The target is a plasmid stabilization system protein from Euryarchaeota.

Target sequence: MTWEIILTPGAERDLKNLPKADGKRIVDELTGLANEPYPRSCVKKLKGHKSMPLYSYRVGQYRIIMTIEDNVMVLFIIEIGGRGKIYRKY

Starting nanobody, numbered sequentially along the chain: EVQLVESGGGVVQPGRSLRLSCAASGFSISSYGMHWVRQAPGKGLEWIGHINTAGRTNYNPSLKSLVTISRDDSTNTLYLQMNSLRAEDTAIYYCAKHAEPNPTIIFIGGLGYWGKGTLVTVSS

This is the structural model for those sequences.
């Protein structure tokens, strides 16, 4: 079964603000992640306590922040940013 | 040609439930992914959830315990059931049709067709 990936409007803006080639690579990587049977094994759980667990996926210098909904096989993309920005925020 | 008309909005008290409807025309509602999206005053778009062509529903993780999406293929109508409404649920609620039947990646800002929205105000 294939996972669905949903980008929030904020994550869409993040993607549009990247160089074209970087944005394309990120979309290609996310498509590949959606085809993994167990995407959870391909991402890193972010430390820190939040009411909603967050995960990070690396594409070069970028980090993609998401939630994972196993029951419905959805990856919900919250933010895309450079390593430094993401590290400070999460 | 493709039209989506939301209804059922209005003023409701906190704690109450409300069911919104979206009447679709120009296409069969079961042939495309259908979405509910809302926009609170002064805020950006917030995705509520969708129902795909197979009838499988997915929801925004922060809302999934409060909302249910369904559709009636015989009347070509999409529904959003909202329970335990809070003041923060005040928003314009839109239904939207995805341009493609079964996309792998869904961009909420890039959904193909949108209704005009229906206003829900949660106020005591």
């Amino acid at each position: 079964m294939t996972w669905e990936i949903i980008l929030t409007p904020g994550a869409e803006r993040d993607l549009k603000n990247l160089p074209k080639a970087d944005g394309k690579r990120i979309v290609d990587e996310l498509t590949g992640l959606a085809n993994e049977p167990y995407p959870r094994s391909c991402v890193k759980k972010l430390k820190g306590h939040k009411s909603m667990p967050l995960y990070s996926y690396r594409v070069g210098q970028y980090r993609i922040i998401m939630t994972i909904e196993d029951n419905v096989m959805v990856l919900f993309i919250i933010e895309i940013g450079g390593r430094g920005k993401i590290y400070r925020k999460y | 040609e493709v039209q989506l008309v939301e209804s059922g909005g209005g003023v409701v008290q906190p704690g109450r439930s409300l069911r919104l409807s979206c009447a679709a025309s120009g296409f069969s509602i079961s042939s495309y992914g259908m979405h509910w999206v809302r926009q609170a005053p002064g805020k950006g778009l917030e995705w509520i959830g969708h129902i795909n062509t197979a009838g499988r529903t997915n929801y925004n993780p922060s809302l999934k315990s409060l909302v249910t999406i369904s559709r009636d293929d015989s009347t070509n109508t999409l529904y959003l059931q909202m329970n335990s409404l809070r003041a923060e649920d005040t928003a314009i609620y839109y239904c939207a049709k995805h341009a493609e039947p079964n996309p792998t990646i869904i961009f909420i800002g890039g959904l193909g067709y949108w209704g005009k929205g229906t206003l829900v105000t949660v106020s005591s």

Every structure and binding outcome here was predicted by computer rather than measured.

## Mutant 1: T104K

Grafting T104K onto the starting design loosened its predicted grip on the target. Thr104, in the binder's CDR3 loop, had formed a backbone-to-backbone hydrogen bond with target Ile5. Lysine could in principle keep that bond, but the mutant could not be placed reliably, so the cause remained unclear.

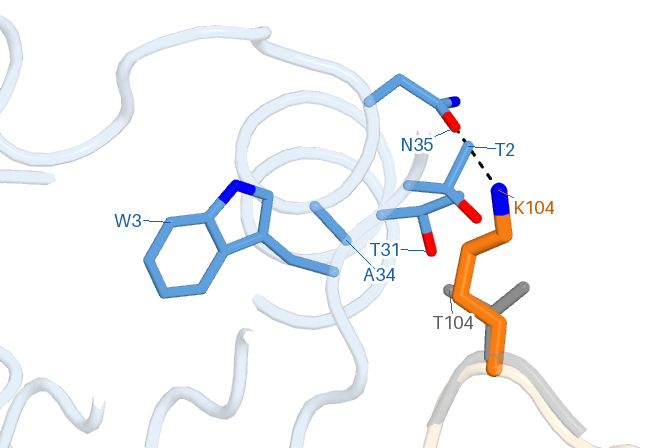
T104K near target Trp3, Thr31 and Ala34, with the old side chain gray, the new one orange and target residues blue. Only one of the repeated predictions is pictured each time, with dashes for its possible hydrogen bonds; the discussion ignores those that don't recur across predictions.

## Mutant 2: I105Y and F107R

The predicted effect of I105Y and F107R on binding was strongly negative. In CDR3, Ile105 had rested against target Ile5, Leu30 and Thr31, and Phe107 against target Leu7, Glu12 and Leu15. No trustworthy complex emerged. Added bulk or charge may have suited this largely greasy surface poorly, but neither edit could be blamed alone.

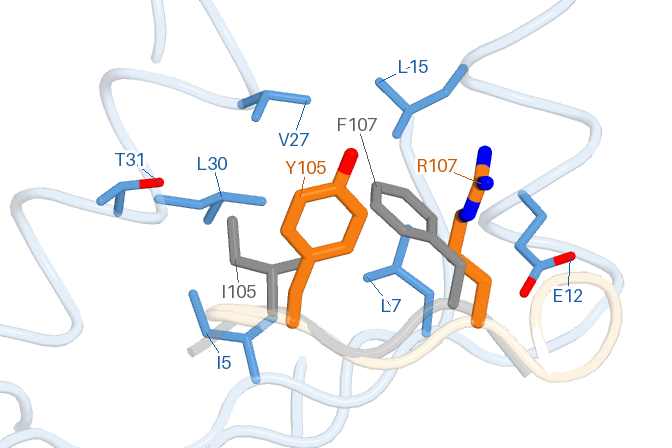
I105Y and F107R among target Ile5, Leu7, Glu12, Leu15, Leu30 and Thr31.

## Mutant 3: N52Y

The modelled interface after N52Y was plausibly less stable. Asn52, in CDR2, had only grazed target Glu4. That marginal contact did not explain the loss, and the mutant's position on the target was uncertain.

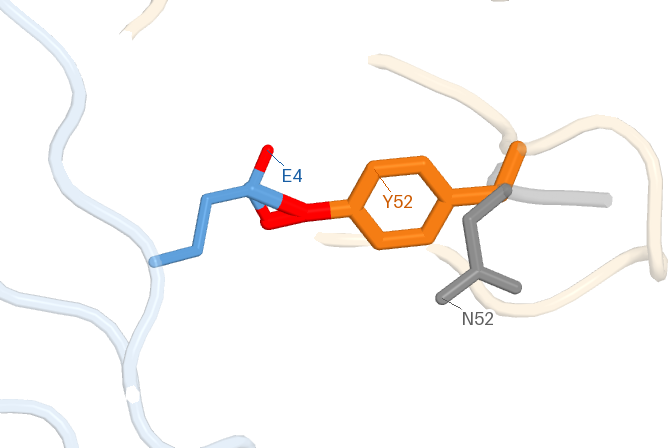
N52Y beside target Glu4.

## Mutant 4: N58F

Adding N58F improved the predicted grip, making this mutant the running best. Asn58, in CDR2, had touched target Val72 and Val74. Phenylalanine kept both and reached target Ile6, Glu69 and Phe76, probably covering these largely hydrophobic strands better than a small polar side chain could.

The gain came despite losses elsewhere: binder Asn60 left target Phe76, binder Lys64 lost its salt bridge to target Glu69, and binder Ile108 lost its backbone hydrogen bond to target Leu7.

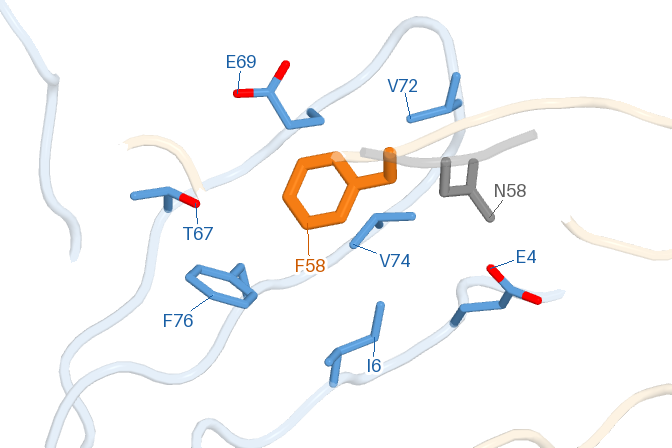
N58F against target Ile6, Glu69, Val72, Val74 and Phe76.

## Mutant 5: G110E

The computed effect of G110E on binding was positive, and the edit was carried forward. Gly110, in CDR3, had scarcely reached target Glu12. Glutamate formed a salt bridge with Lys16 on the target's helix, though it also sat near the like-charged Glu12, and binder Ile105 lost contact with target Leu30. An acidic group in the lysine's neighborhood may have helped, without the bridge itself necessarily being responsible.

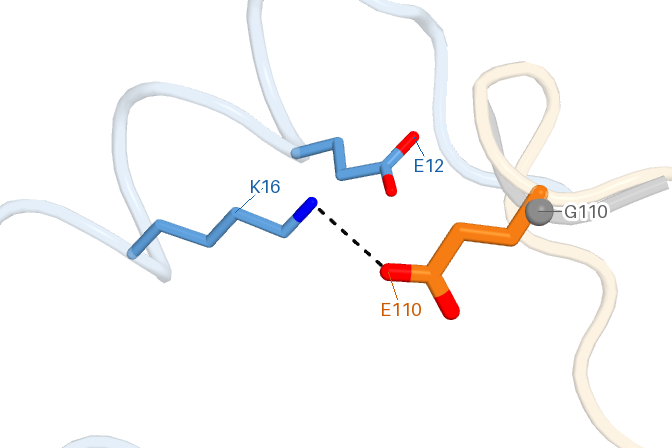
G110E beside target Glu12 and Lys16.

## Mutant 6: I106L

After I106L, the interface was predicted to be far less stable. Binder Ile106 had lain against target Ile6 while its backbone hydrogen-bonded to those of target Ile5 and Leu7, like a neighboring strand in a sheet. Isoleucine branches next to the backbone and favors that extended shape more than leucine does. This may explain the loss, although there was no dependable complex to inspect.

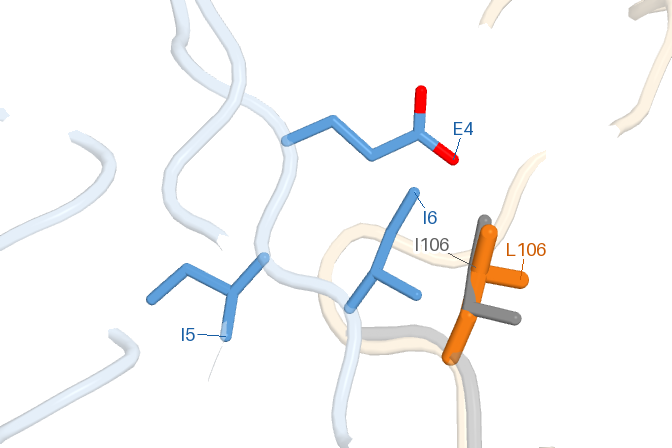
I106L alongside target Glu4, Ile5 and Ile6.

## Mutant 7: F107H and I108H

Grafting F107H and I108H onto the running best greatly loosened its predicted grip. Binder Phe107 had contacted target Leu7, Glu12 and Leu15, while binder Ile108 covered target Ile6 and Pro9. The more polar histidines may have weakened this hydrophobic fit, but the mutant found no convincing placement and the edits could not be separated.

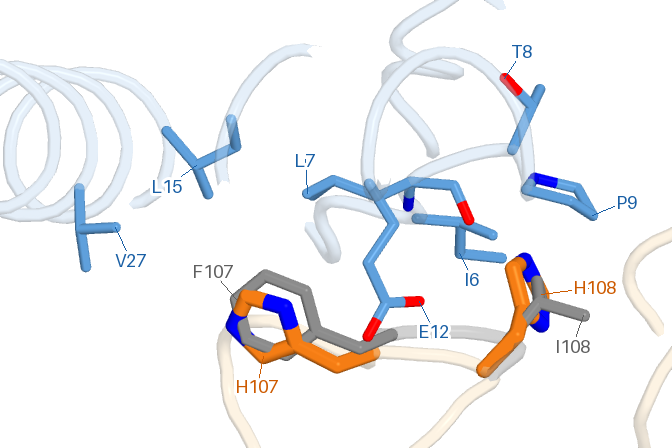
F107H and I108H near target Ile6, Leu7, Pro9, Glu12 and Leu15.

## Mutant 8: F107Y and G109L

The predicted effect of F107Y and G109L on binding was strongly positive, and both joined the running best. Binder Tyr107 kept target Leu7 and Glu12 but gave up Leu15. Binder Leu109 preserved glycine's backbone hydrogen bond to target Glu12 and added a side chain that settled against Pro9 and Glu12. The backbone of binder Ile108 also gained a hydrogen bond to that glutamate. Fuller coverage of the helix's start was a plausible reason, though the credit belonged to the pair.

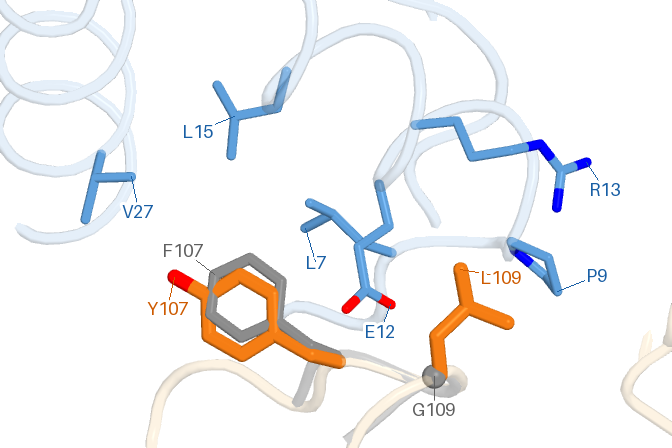
F107Y and G109L around target Leu7, Pro9, Glu12 and Leu15.

## Mutant 9: F58N

The modelled interface after F58N was plausibly less stable. Restoring the binder's asparagine kept target Val72 and Val74 but surrendered Ile6, Glu69 and Phe76. The ring's wider reach apparently still mattered after the changes to CDR3.

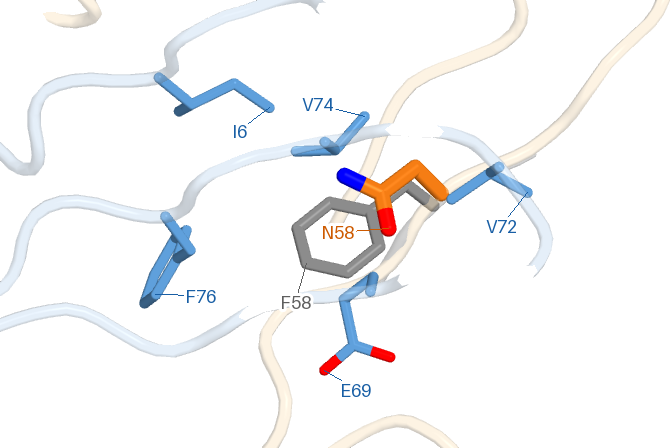
F58N facing target Ile6, Glu69, Val72, Val74 and Phe76.

## Mutant 10: I106L

Introducing I106L into the updated running best loosened its predicted grip. This time binder Leu106 stayed in place, retaining the backbone bonds to target Ile5 and Leu7 and the contact with Ile6. The contacts therefore did not explain the loss, though a subtler preference for isoleucine's shape would fit both attempts.

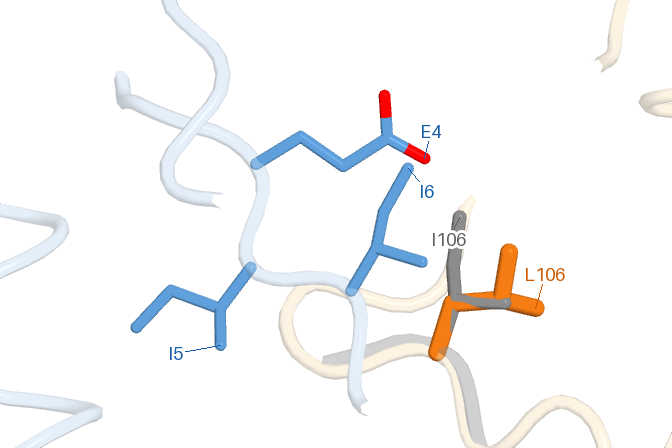
I106L next to target Glu4, Ile5 and Ile6.

## Mutant 11: E110D

The computed effect of E110D on binding was about neutral, so the running best kept Glu110. The shorter aspartate lost the salt bridge to target Lys16 and only brushed target Glu12. Lost attraction and relieved repulsion may have offset each other, or the bridge may have contributed little.

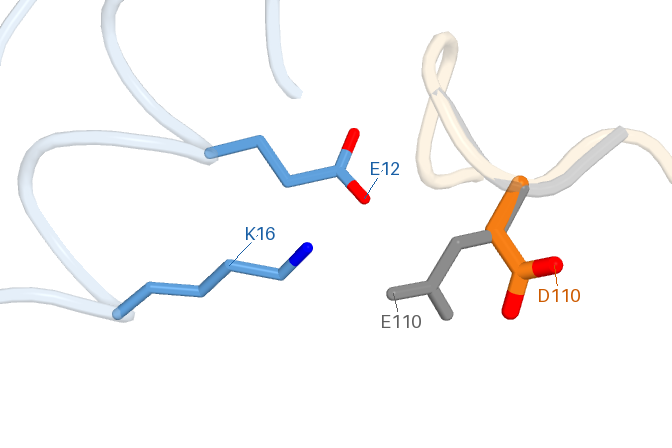
E110D near target Glu12 and Lys16.

## Mutant 12: T104L

After T104L, the interface was predicted to be less stable. Binder Leu104 kept the backbone bond to target Ile5 and added contacts with target Thr31 and Ala34, so the contacts offered no explanation. Since lysine also fared worse here, threonine's compact, strand-favoring shape may have been what counted.

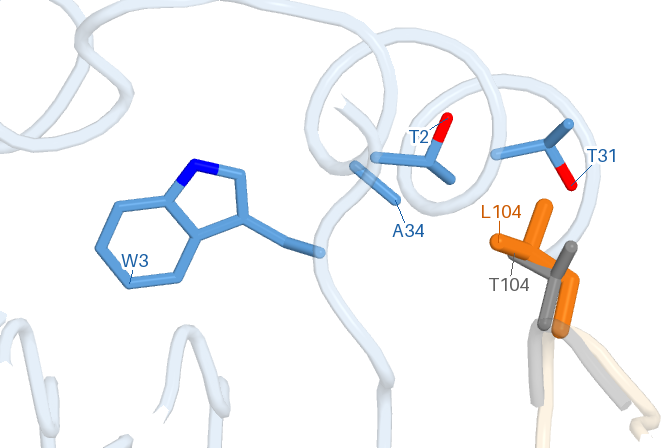
T104L near target Thr2, Trp3, Thr31 and Ala34.

## Mutant 13: Y107N

Grafting Y107N onto the running best weakened its predicted hold. Binder Asn107 still touched target Glu12 but no longer reached Leu7, which binder Ile105 now contacted instead. That substitute was seemingly not enough to replace a large ring over the target's leucine.

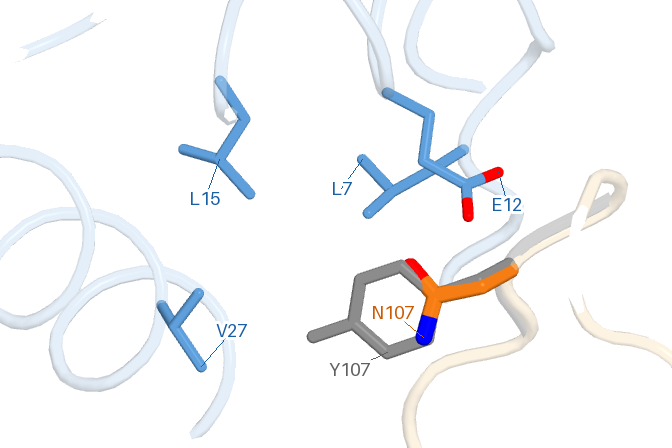
Y107N among target Leu7, Glu12, Leu15 and Val27.

## Mutant 14: F58V and E110Y

The predicted effect of F58V and E110Y on binding was negative. Binder Val58 reached only target Val72 and Val74, while binder Tyr110 lost the bridge to target Lys16 and merely skimmed Glu12. Binder Arg56 gained a salt bridge to target Glu4 and a hydrogen bond to the backbone of Val72, without rescuing the mutant. Valine's reduced reach resembled asparagine's, but either edit could have contributed.

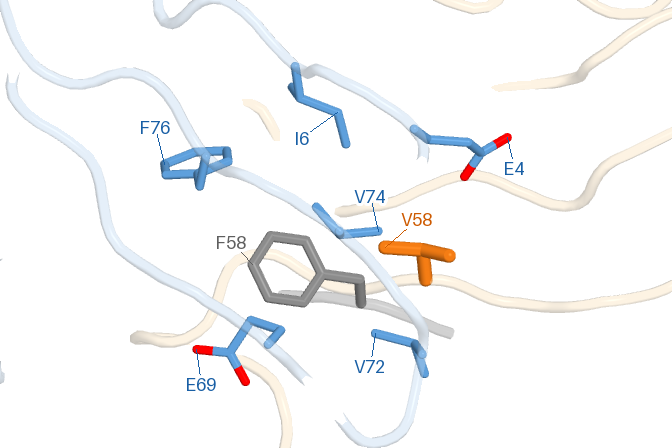
F58V opposite target Glu4, Ile6, Glu69, Val72, Val74 and Phe76.

## Mutant 15: Y107F and L109H

The modelled interface after Y107F and L109H was plausibly as stable as before, and neither edit was kept. Binder Phe107 matched tyrosine's contacts with target Leu7 and Glu12. Binder His109 retained leucine's contacts with target Pro9 and Glu12 and added another hydrogen bond to the latter.

Meanwhile, binder Ile108 left target Ile6, and binder Glu110 lost both its bridge to target Lys16 and its closeness to Glu12. The even result suggested that neither tyrosine's hydroxyl nor that bridge was essential.

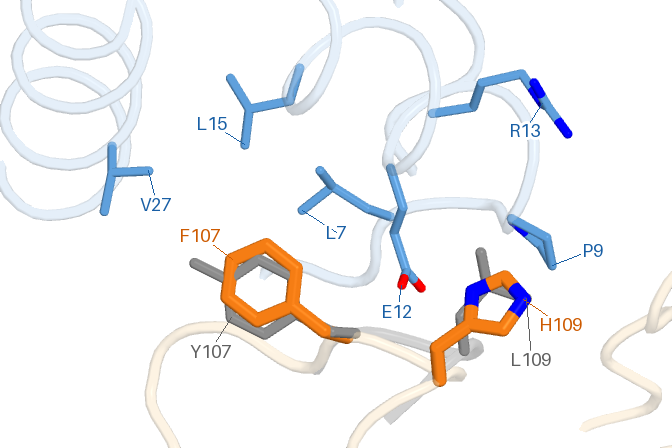
Y107F and L109H around target Leu7, Pro9, Glu12 and Arg13.

## Mutant 16: H50F

Adding H50F to the running best loosened its predicted grip. His50, in CDR2, had by now only a light touch on target Glu4 and Ile6, whereas phenylalanine pressed against target Ile6 and Val74. The extra contact did not explain the loss, though a smaller, polar ring may sit more comfortably near the target's glutamate.

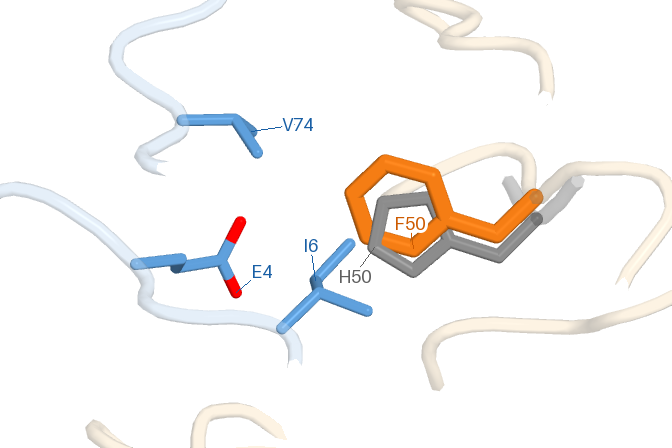
H50F beside target Glu4, Ile6 and Val74.

## Mutant 17: L109K

The computed effect of L109K on binding was negative. Binder Lys109 kept the contacts with target Pro9 and Glu12, including the backbone hydrogen bond, but brought a positive charge close to target Arg13. Repulsion was a likely cause, one that leucine and a mostly uncharged histidine would avoid.

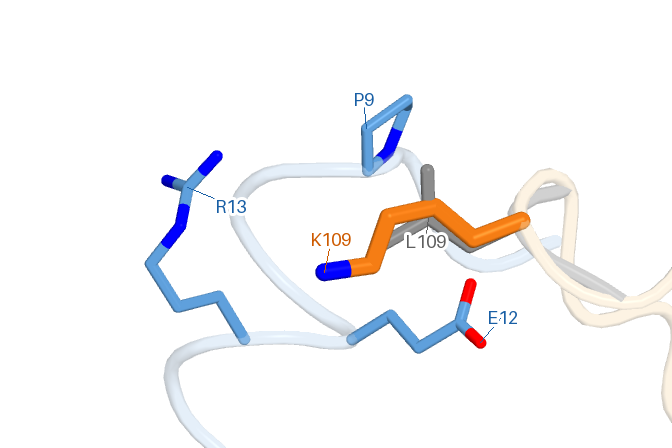
L109K beside target Pro9, Glu12 and Arg13.

## Mutant 18: F58Y

After F58Y, the interface was predicted to be about as stable as before, and Phe58 stayed in the running best. Tyrosine covered the same target residues: Ile6, Glu69, Val72, Val74 and Phe76. The shared ring seemed to do the work, with the hydroxyl simply tolerated.

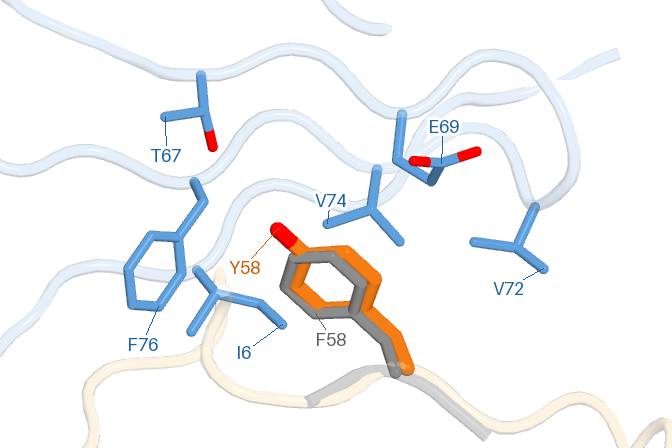
F58Y against target Ile6, Glu69, Val72, Val74 and Phe76.

## The overall best design

The best design was mutant 8, carrying N58F, F107Y, G109L and G110E. Its predicted binding was far better than the starting nanobody's, and its interface was modelled with confidence.

Final sequence: EVQLVESGGGVVQPGRSLRLSCAASGFSISSYGMHWVRQAPGKGLEWIGHINTAGRTFYNPSLKSLVTISRDDSTNTLYLQMNSLRAEDTAIYYCAKHAEPNPTIIYILELGYWGKGTLVTVSS

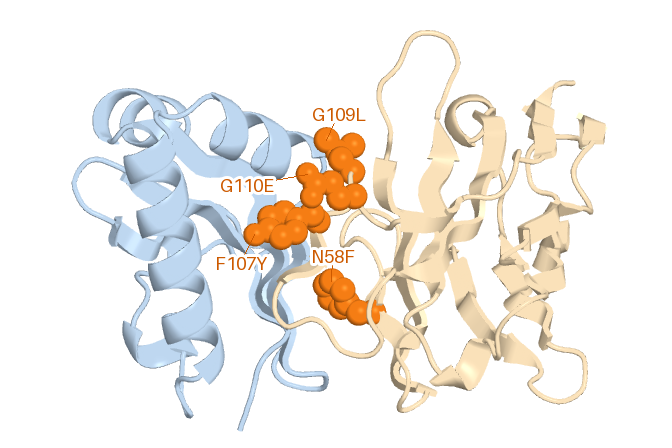
The final complex, with the target pale blue, the binder pale orange and side chains that differ from the start as orange spheres.

## What this target wants from a binder

The predictions favor a CDR3 that lies along the target's strand, with binder positions 104, 106 and 108 bonding to the backbone at target Ile5 and Leu7. Side chains that branch near the backbone appear to suit this stretch: threonine at 104 and isoleucine at 106, with isoleucine also retained at 105 and 108, which were changed only in paired edits.

They also favor phenylalanine or tyrosine at binder 58, over target Ile6, Val72, Val74 and Phe76, and at binder 107, over target Leu7. The framework's Trp47 and Pro61, never varied, add contacts around target Phe76. At the target's helix, the preference seems to be for an uncharged side chain such as leucine at binder 109 and either acidic residue at 110.

The predictions argue against lysine at binder 104 or 109, leucine at 104 or 106, small side chains at 58 or 107, and larger aromatic rings at 50 or 52, even where such an edit adds contacts.